How does an antibody grip a surface with so few handles? This site on a copper chaperone from Burkholderiales is largely helical and rich in alanine, offering small nonpolar patches, exposed backbone and an occasional charge.

Target sequence: MNTEHTFQVPDLSCGHCVASVTKALAPLGAQVQADPTTKQVRVSAPESVGRDRLVQALQAAGYPPAEG

Starting antibody Fv: VH: QVQLPESGPRLVKPSETLSLTCSVSGESINNENRAWTWIRQHPGKGLEWIGNIFQSGNTFYSPSLKTRLTISIDTSKNQFYLRLNSATAADTAVYYCARISYDYYSGRNLVFYMDVWGQGTTVTVSS VL: DIVMTQSPLSLPVTPGEPASISCRSSQSVVDPNGNNYLDWYLQKPGQSPQLLIYLASNRFSGVPDRFSGSGSGTYFTLKISRVEAEDVGVYYCMQDLVVPDTFGQGTKVEIK

Here is the predicted structure of the unmutated complex.
Amino acid sequence: MNTEHTFQVPDLSCGHCVASVTKALAPLGAQVQADPTTKQVRVSAPESVGRDRLVQALQAAGYPPAEG
Amino acid sequence: QVQLPESGPRLVKPSETLSLTCSVSGESINNENRAWTWIRQHPGKGLEWIGNIFQSGNTFYSPSLKTRLTISIDTSKNQFYLRLNSATAADTAVYYCARISYDYYSGRNLVFYMDVWGQGTTVTVSS
Amino acid sequence: DIVMTQSPLSLPVTPGEPASISCRSSQSVVDPNGNNYLDWYLQKPGQSPQLLIYLASNRFSGVPDRFSGSGSGTYFTLKISRVEAEDVGVYYCMQDLVVPDTFGQGTKVEIK
Repeated sequence: MNTEHTFQVPDLSCGHCVASVTKALAPLGAQVQADPTTKQVRVSAPESVGRDRLVQALQAAGYPPAEG
Repeated sequence: QVQLPESGPRLVKPSETLSLTCSVSGESINNENRAWTWIRQHPGKGLEWIGNIFQSGNTFYSPSLKTRLTISIDTSKNQFYLRLNSATAADTAVYYCARISYDYYSGRNLVFYMDVWGQGTTVTVSS
Repeated sequence: DIVMTQSPLSLPVTPGEPASISCRSSQSVVDPNGNNYLDWYLQKPGQSPQLLIYLASNRFSGVPDRFSGSGSGTYFTLKISRVEAEDVGVYYCMQDLVVPDTFGQGTKVEIK
């Protein structure tokens, strides 16, 4: 069972950035829809994967989400 | 200690499907800190990445192969698989499976690398 | 696709002397945190590839300290301070920042 998360990622600027974010979240079982124009990242991840874990992975990849 | 033996037919006829199995021993394939990878090496040539699969079933495929390529995983058998449809002589190669280890533990940097490789299996596509 | 270009493609060496291999990427392999997603592998004769260096400069567990990696952005170097006979084989650089993951052509190191 998957939970949806939405993040604003200010450093998301290009198609390679989208691929990098997708690669970073893939081990967590996440499916990612990212738009470098709006900087929005939508993540569908298993219920067992908490939002904090997704934030940690985004930060580790160099794409920290904005607060709020 | 972790081992990734490849297995499957050594000879494949043109137009048929190339099918290989990687059997993971020494750890569970159902591990969110891993990706499971296929690499090939054509005769006398360098290494070519084919694709990865995660325990979730998520995949990344080489764009040059993706129309013919399926990678699948069976966590209950601790195995992952390669299927390459419509084989041609150009698919003749040594095929390796490999483990990618992901490390988020520092919280500062994402680290990943292919740290365990199988011994390789030669597949020949010929009449 | 990011093209990885190695130089030289063939490197005859004398045991005990240094060796240096370069790798150039057609695009930057650096993430926003400054990490260079550039790995080095060695394939010894008749063997599977083995990891030597990850993130451009980190030696993998068990790799002798005579191996060192350096560089950033699009230009990287693997150095062997004192080549030993067991170091012969084909060395590959690889980037894994961008799909598809891509390897250099390989550098064959052999004893002359």

Every structure here, and every gain or loss in binding, is computed rather than measured. Numbering runs sequentially along each chain. Binder residues are marked heavy or light, and unmarked residues belong to the target. Each round makes swaps in the working design, the best one so far.

Problem: Is predicted binding stronger or weaker with heavy F112Y and light D31N?

Solution: Stronger, and both swaps are kept. Heavy Tyr112 rests against Lys23 just as phenylalanine did. Light Asp31 only grazed Ala61, whereas asparagine hydrogen-bonds to its backbone. An amide can donate to a carbonyl where a carboxylate cannot, which may explain the gain, though neither swap is tested alone.

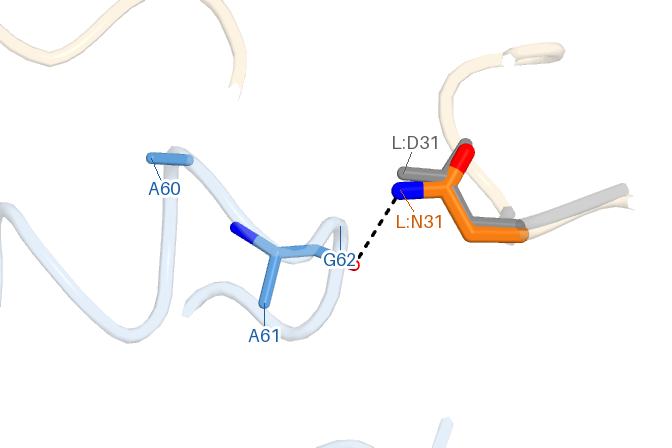
Light D31N beside Ala60, Ala61 and Gly62, with the old side chain gray, the new one orange and the target blue. Here and below, any dashes link polar atoms that lie close in one sampled model; the description keeps to bonds found in a majority of the models.

Problem: Would you expect heavy Y104N with light D96W to loosen the hold?

Solution: Yes, the predicted hold is far looser, and no reliable pose emerges. Heavy Tyr104 bonded to the Ala24 backbone and lay against Ala57, a reach asparagine probably lacks. Light Asp96 bonded to Lys23 through its backbone, and tryptophan adds bulk while removing a charge near that lysine.

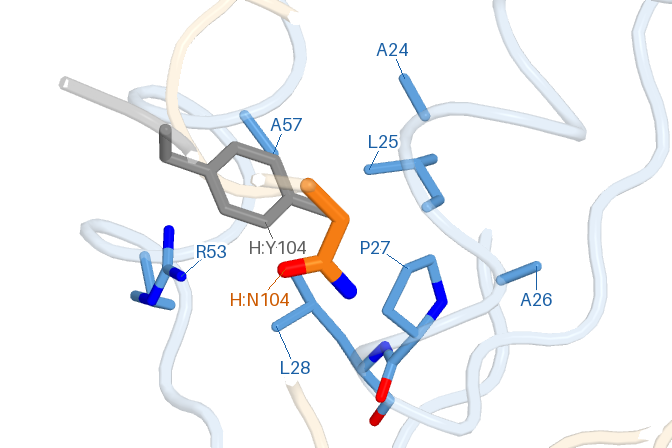
Heavy Y104N near Ala24, Leu28 and Ala57, laid onto the earlier pose.

Problem: Is heavy N58Y/F60V/Y104E/Y112K predicted to bind more strongly?

Solution: No, it is predicted to bind far more weakly, with its placement uncertain. The swaps remove rings that covered Thr22, Lys23, Ala26 and Ala57, plus an amide that bonded to the Ala30 backbone. Heavy Lys112 may also repel Lys23.

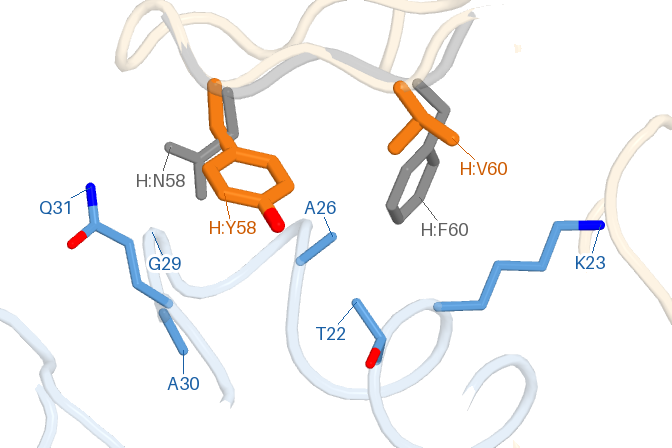
Heavy N58Y/F60V near Thr22, Ala26 and Ala30, laid onto the earlier pose.

Problem: Where does heavy Y102D/L110F land relative to the working design?

Solution: Far below it in predicted binding, with no dependable structure. Heavy Tyr102 lay against Pro27, a nonpolar partner ill suited to aspartate. Heavy Leu110 nestled among Ala24, Ala60 and Ala61 while bonding backbone to backbone with Ala60, a fit that a rigid ring might spoil.

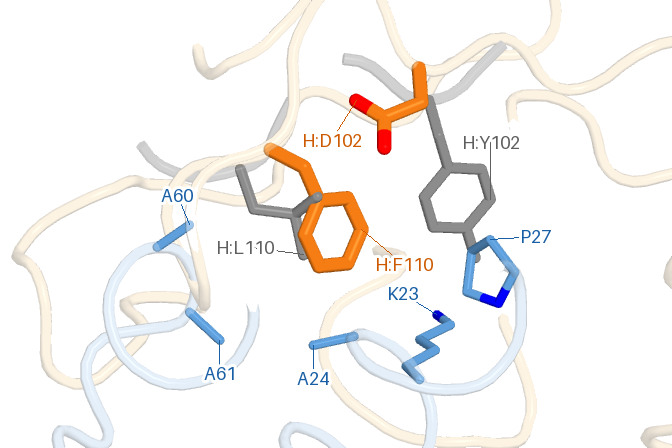
Heavy Y102D/L110F near Ala24, Pro27 and Ala60, laid onto the earlier pose.

Problem: What's the binding verdict on heavy N31S/Q55S/F60L/S106G?

Solution: Favorable: predicted binding is much stronger, and all four swaps carry forward. Heavy Leu60 keeps the old ring's contact with Ala26 but gives up Thr22 and Lys23. Heavy Ser55 loses a faint touch on Pro27, heavy Gly106 newly brushes Gln56 and Gln59, and heavy position 31 has no lasting contact either way.

Nearby, heavy Asn58 gains hydrogen bonds to the Ala26 backbone and Gln31 and settles against Gly29, while heavy Leu110 loses Ala61. Smaller side chains may let the loops seat better, but no single swap can be credited.

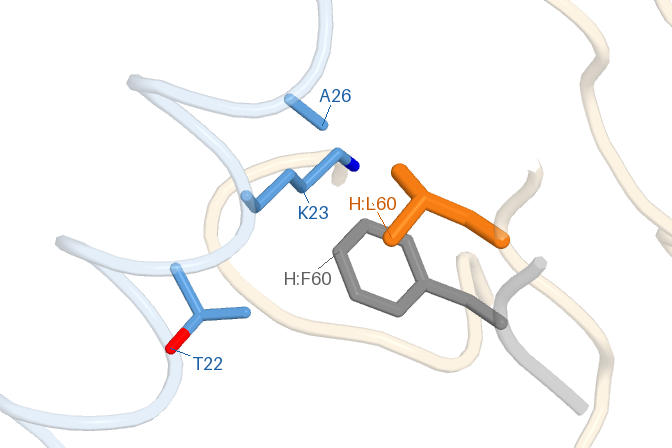
Heavy F60L beside Thr22, Lys23 and Ala26.

Problem: Does heavy F54H/Y112N with light D96S weaken or strengthen the grip?

Solution: It greatly weakens the modelled grip. Heavy His54 bonds to the Pro27 backbone and touches Pro27 and Gly29, but loses the phenylalanine's contact with Ala26. Heavy Leu60 also leaves Ala26, and heavy Asn58 shifts its bond from Ala26 to Gly29. Heavy Asn112 lets go of Lys23, although light Ser96 keeps its backbone bond there. The new polar contacts apparently fail to repay the lost packing.

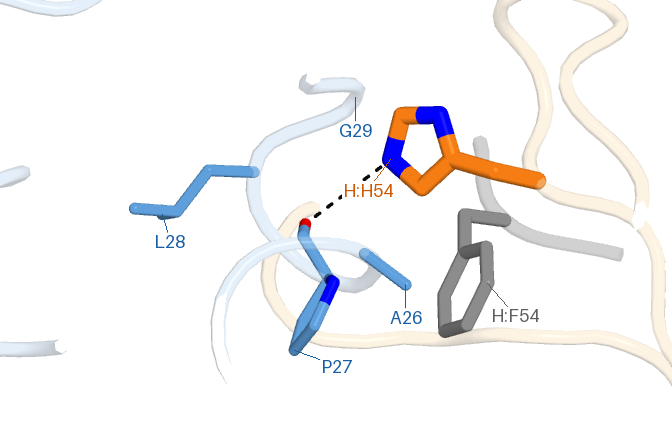
Heavy F54H beside Ala26, Pro27 and Gly29.

Problem: Pick the word for binding with heavy Y112R and light N33L/D101S: stronger or weaker?

Solution: Weaker, by a wide predicted margin, and the pose is unresolved. Lys23 loses its salt-bridge partner, light Asp101, while its aromatic neighbor becomes a potentially repulsive arginine. Light Leu33 also lacks an amide to continue asparagine's bonds to the Gln59 and Ala60 backbone.

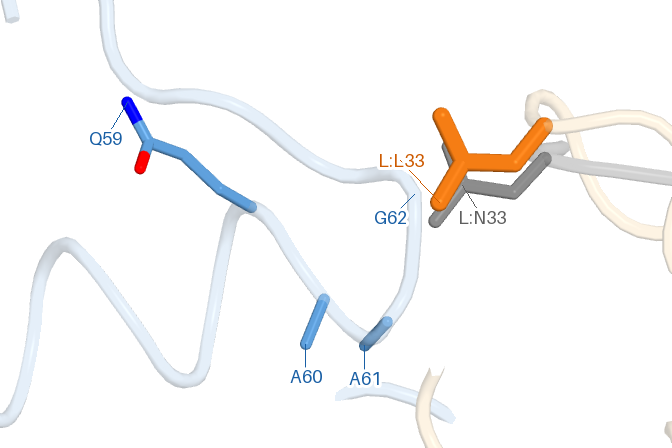
Light N33L beside Gln59, Ala60 and Gly62.

Problem: Would you expect heavy F54L/L60F/Y104H to loosen the hold?

Solution: Yes, the computed hold loosens, and the antibody sits differently. Heavy Leu54 skims Val18 and Thr22 instead of covering Ala26 and Pro27, and heavy Phe60 trades Ala26 for Gly15, Val18 and Pro36. Heavy His104 meets Lys23, abandoning tyrosine's bond to Ala24 and its contacts with Leu28, Ala57 and Ala60. The replaced residues probably help set the orientation.

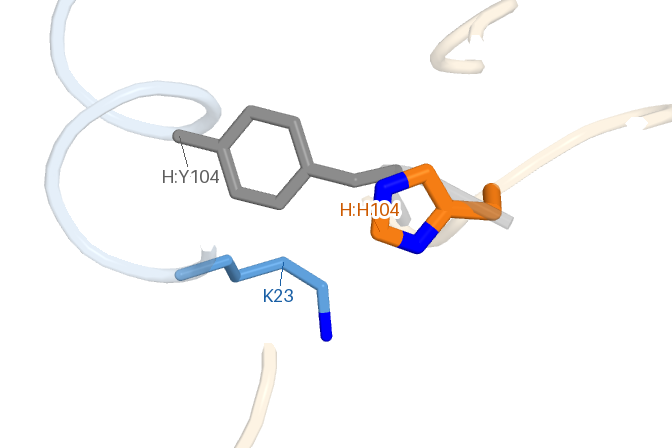
Heavy Y104H beside Lys23, with the old binder laid onto the new pose.

Problem: Is light Q27H/V98Y/D101Y predicted to bind more strongly?

Solution: No, far more weakly in the prediction, which gives no trustworthy pose. Light Gln27 only brushed His16, but light Val98 fitted against His16, Ala19 and Ser20, where tyrosine may be too large. The salt bridge from light Asp101 to Lys23 is again removed.

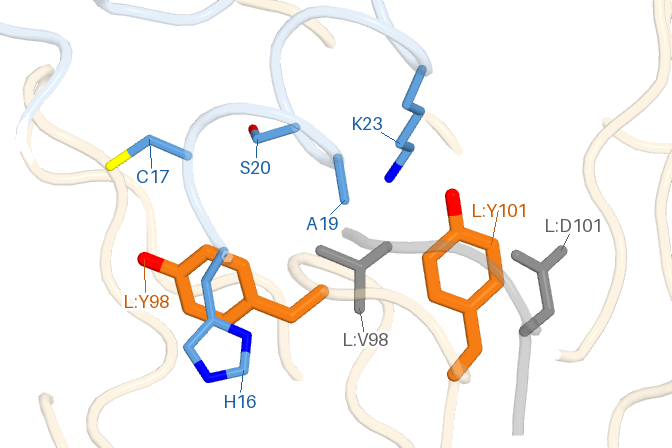
Light V98Y/D101Y near His16, Ser20 and Lys23.

Problem: Where does heavy G107H with light P32W land against the working design?

Solution: Far below it in computed binding. Heavy Gly107 bonded backbone to backbone with Ala60, while histidine makes no steady contact, perhaps because the loop needs glycine's flexibility. Light Trp32 keeps proline's contact with Gly62 but loses Tyr63. Heavy Tyr104 also shifts its packing from Ala60 to Ala24.

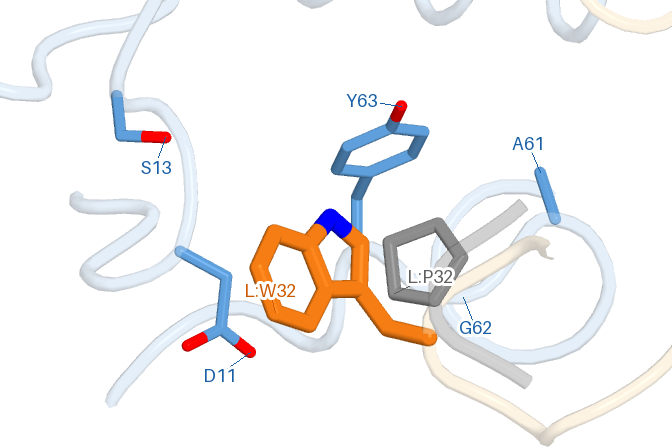
Light P32W beside Ala61, Gly62 and Tyr63.

Problem: What's the verdict on heavy G107W with light D101E?

Solution: Unfavorable: much weaker predicted binding. Light Glu101 preserves the salt bridge to Lys23, and light Asp96 adds another. Heavy Trp107, however, merely grazes Gln59 and Ala60 without glycine's backbone bond, and heavy Tyr104 loses Leu28. That casts suspicion on the glycine swap without clearing the glutamate.

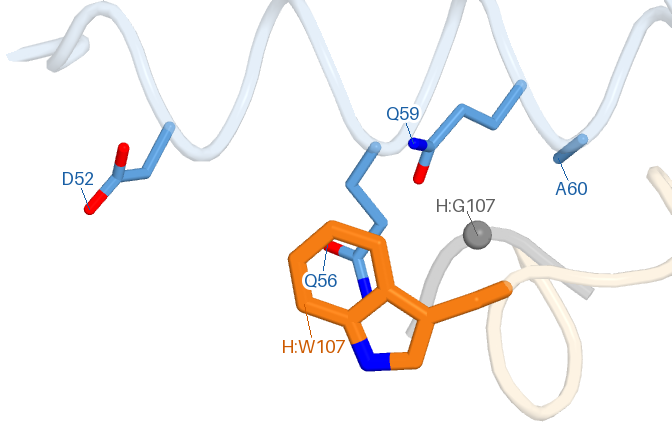
Heavy G107W near Gln56, Gln59 and Ala60.

Problem: Does heavy N58S/Y104W with light P32A/Y37R weaken or strengthen the grip?

Solution: It sharply weakens the predicted grip, leaving the pose in doubt. Heavy Trp104 lacks tyrosine's hydroxyl for the Ala24 backbone, and heavy Ser58 may fall short of Ala26 and Gln31. Light Ala32 offers Gly62 and Tyr63 less surface than proline, while light Arg37 puts a charge where tyrosine skimmed Ala60.

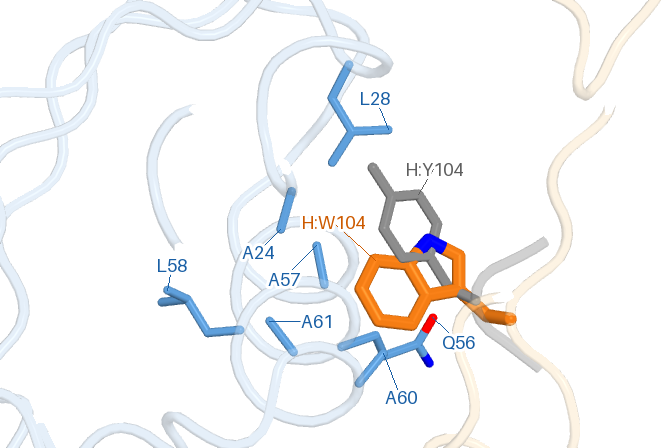
Heavy Y104W among Ala24, Leu28, Ala57 and Ala60, laid onto the earlier pose.

Problem: Is binding stronger or weaker with heavy F54R/N58V/G107T?

Solution: Much weaker, according to a prediction that cannot place the antibody firmly. Arginine brings charge to the nonpolar Ala26 and Pro27 patch, valine cannot make asparagine's side-chain bonds to Ala26 and Gln31, and threonine may distort the backbone that met Ala60. This round cannot separate their effects.

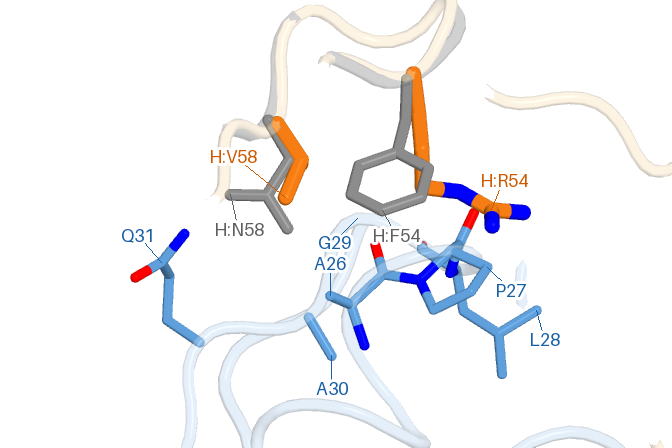
Heavy F54R/N58V near Ala26, Pro27 and Gln31, laid onto the earlier pose.

Problem: Would you expect heavy G106R/G107L with light Y37H/D96G to loosen the hold?

Solution: Yes, the modelled hold loosens greatly. Heavy Leu107 loses glycine's backbone bond to Ala60, and heavy Arg106 and light His37 lose faint contacts along the same helix. Light Gly96 still bonds to Lys23 through its backbone, and heavy Tyr105 gains Gln56, but this seems too little to compensate.

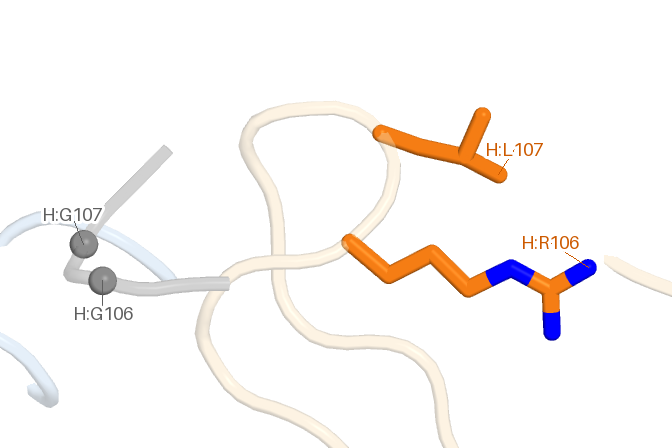
Heavy G106R/G107L, with the old binder laid onto the new pose and no target residue close enough to draw.

Problem: Is heavy N58V with light N33K/L97Y predicted to bind more strongly?

Solution: Yes, predicted binding improves, and this becomes the working design. Light Leu97 touched Ser20, whereas tyrosine both packs against and hydrogen-bonds to His16, and its backbone bonds to Lys23. Light Lys33 keeps the Gln59 bond and Gly62 contact, now leaning on Ala60 instead of bonding to it. Heavy Val58 trades hydrogen bonds for packing on Ala26 and Gln31, so it probably does not explain the earlier F54R/N58V/G107T loss by itself.

Elsewhere, heavy Glu32 gains a salt bridge to Arg53, and heavy Asn33 and heavy Ser56 bond to the backbone of Pro27 and Ala30, respectively. Some contacts lapse, including heavy Tyr112 with Lys23 and light Asn31 with Ala61. The gain belongs to the swaps as a set.

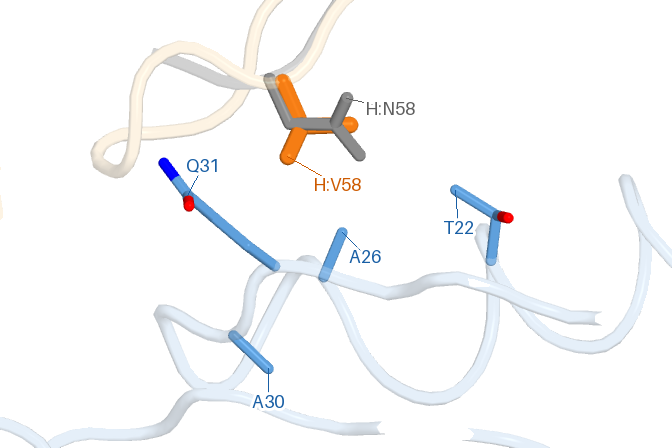
Heavy N58V near Ala26, Ala30 and Gln31, with the old binder laid onto the new pose.

Problem: Where does heavy Y102F with light N31D/Y97L land relative to the working design?

Solution: Far below it in predicted binding, with no settled pose. Light Leu97 cannot reproduce tyrosine's hydrogen bond to His16, and light Asp31 returns a negative charge near the Ala60 and Ala61 carbonyls. Heavy Phe102 keeps a ring for Pro27, so the contacts do not show whether its missing hydroxyl matters.

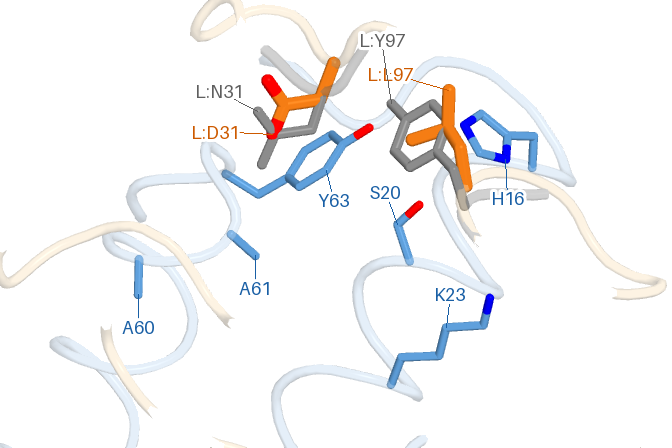
Light N31D/Y97L near His16, Lys23 and Ala61, laid onto the earlier pose.

The best design overall combines heavy N31S/Q55S/N58V/F60L/S106G/F112Y with light D31N/N33K/L97Y. It is predicted to bind far better than the start, with a confidently modelled interface.

Final sequence: VH: QVQLPESGPRLVKPSETLSLTCSVSGESINSENRAWTWIRQHPGKGLEWIGNIFSSGVTLYSPSLKTRLTISIDTSKNQFYLRLNSATAADTAVYYCARISYDYYGGRNLVYYMDVWGQGTTVTVSS VL: DIVMTQSPLSLPVTPGEPASISCRSSQSVVNPKGNNYLDWYLQKPGQSPQLLIYLASNRFSGVPDRFSGSGSGTYFTLKISRVEAEDVGVYYCMQDYVVPDTFGQGTKVEIK

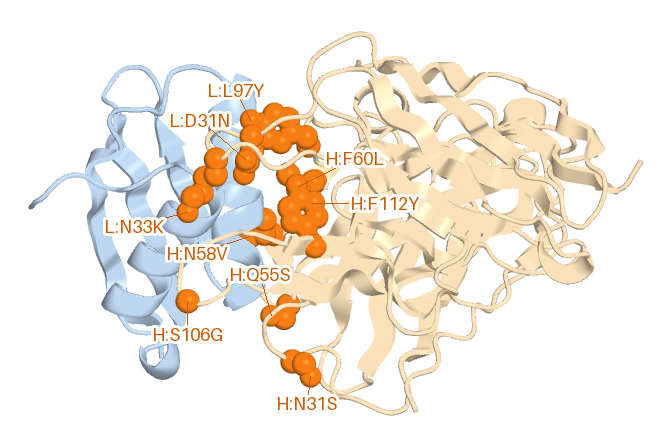
The whole final complex, with the target pale blue, the binder pale orange and the changed side chains as orange spheres.

The predictions favor fitted nonpolar surfaces backed by hydrogen bonds to the target's backbone. On the heavy chain, that means aromatic Phe54 and Tyr102 over the target's Pro27, with heavy Tyr104 and heavy Leu110 covering the alanines around Ala24 and Ala60. Heavy position 107 is best left as glycine, whose backbone meets Ala60, and modest side chains suit heavy positions 58 and 60.

They also favor acidic partners for the target's positive charges: light Asp101 for Lys23 and heavy Glu32 for Arg53. Light Tyr97 and compact light Val98 suit His16, light Pro32 fits Gly62 and Tyr63, and a hydrogen-bond donor at light position 33 serves the Gln59 backbone.

The changes to avoid are replacing heavy Tyr104 or heavy Gly107, removing the acids near Lys23, and putting charge against Pro27. Every variant with one of these is predicted to bind more weakly, though each also carries other swaps, so the lesson for any single position remains an inference.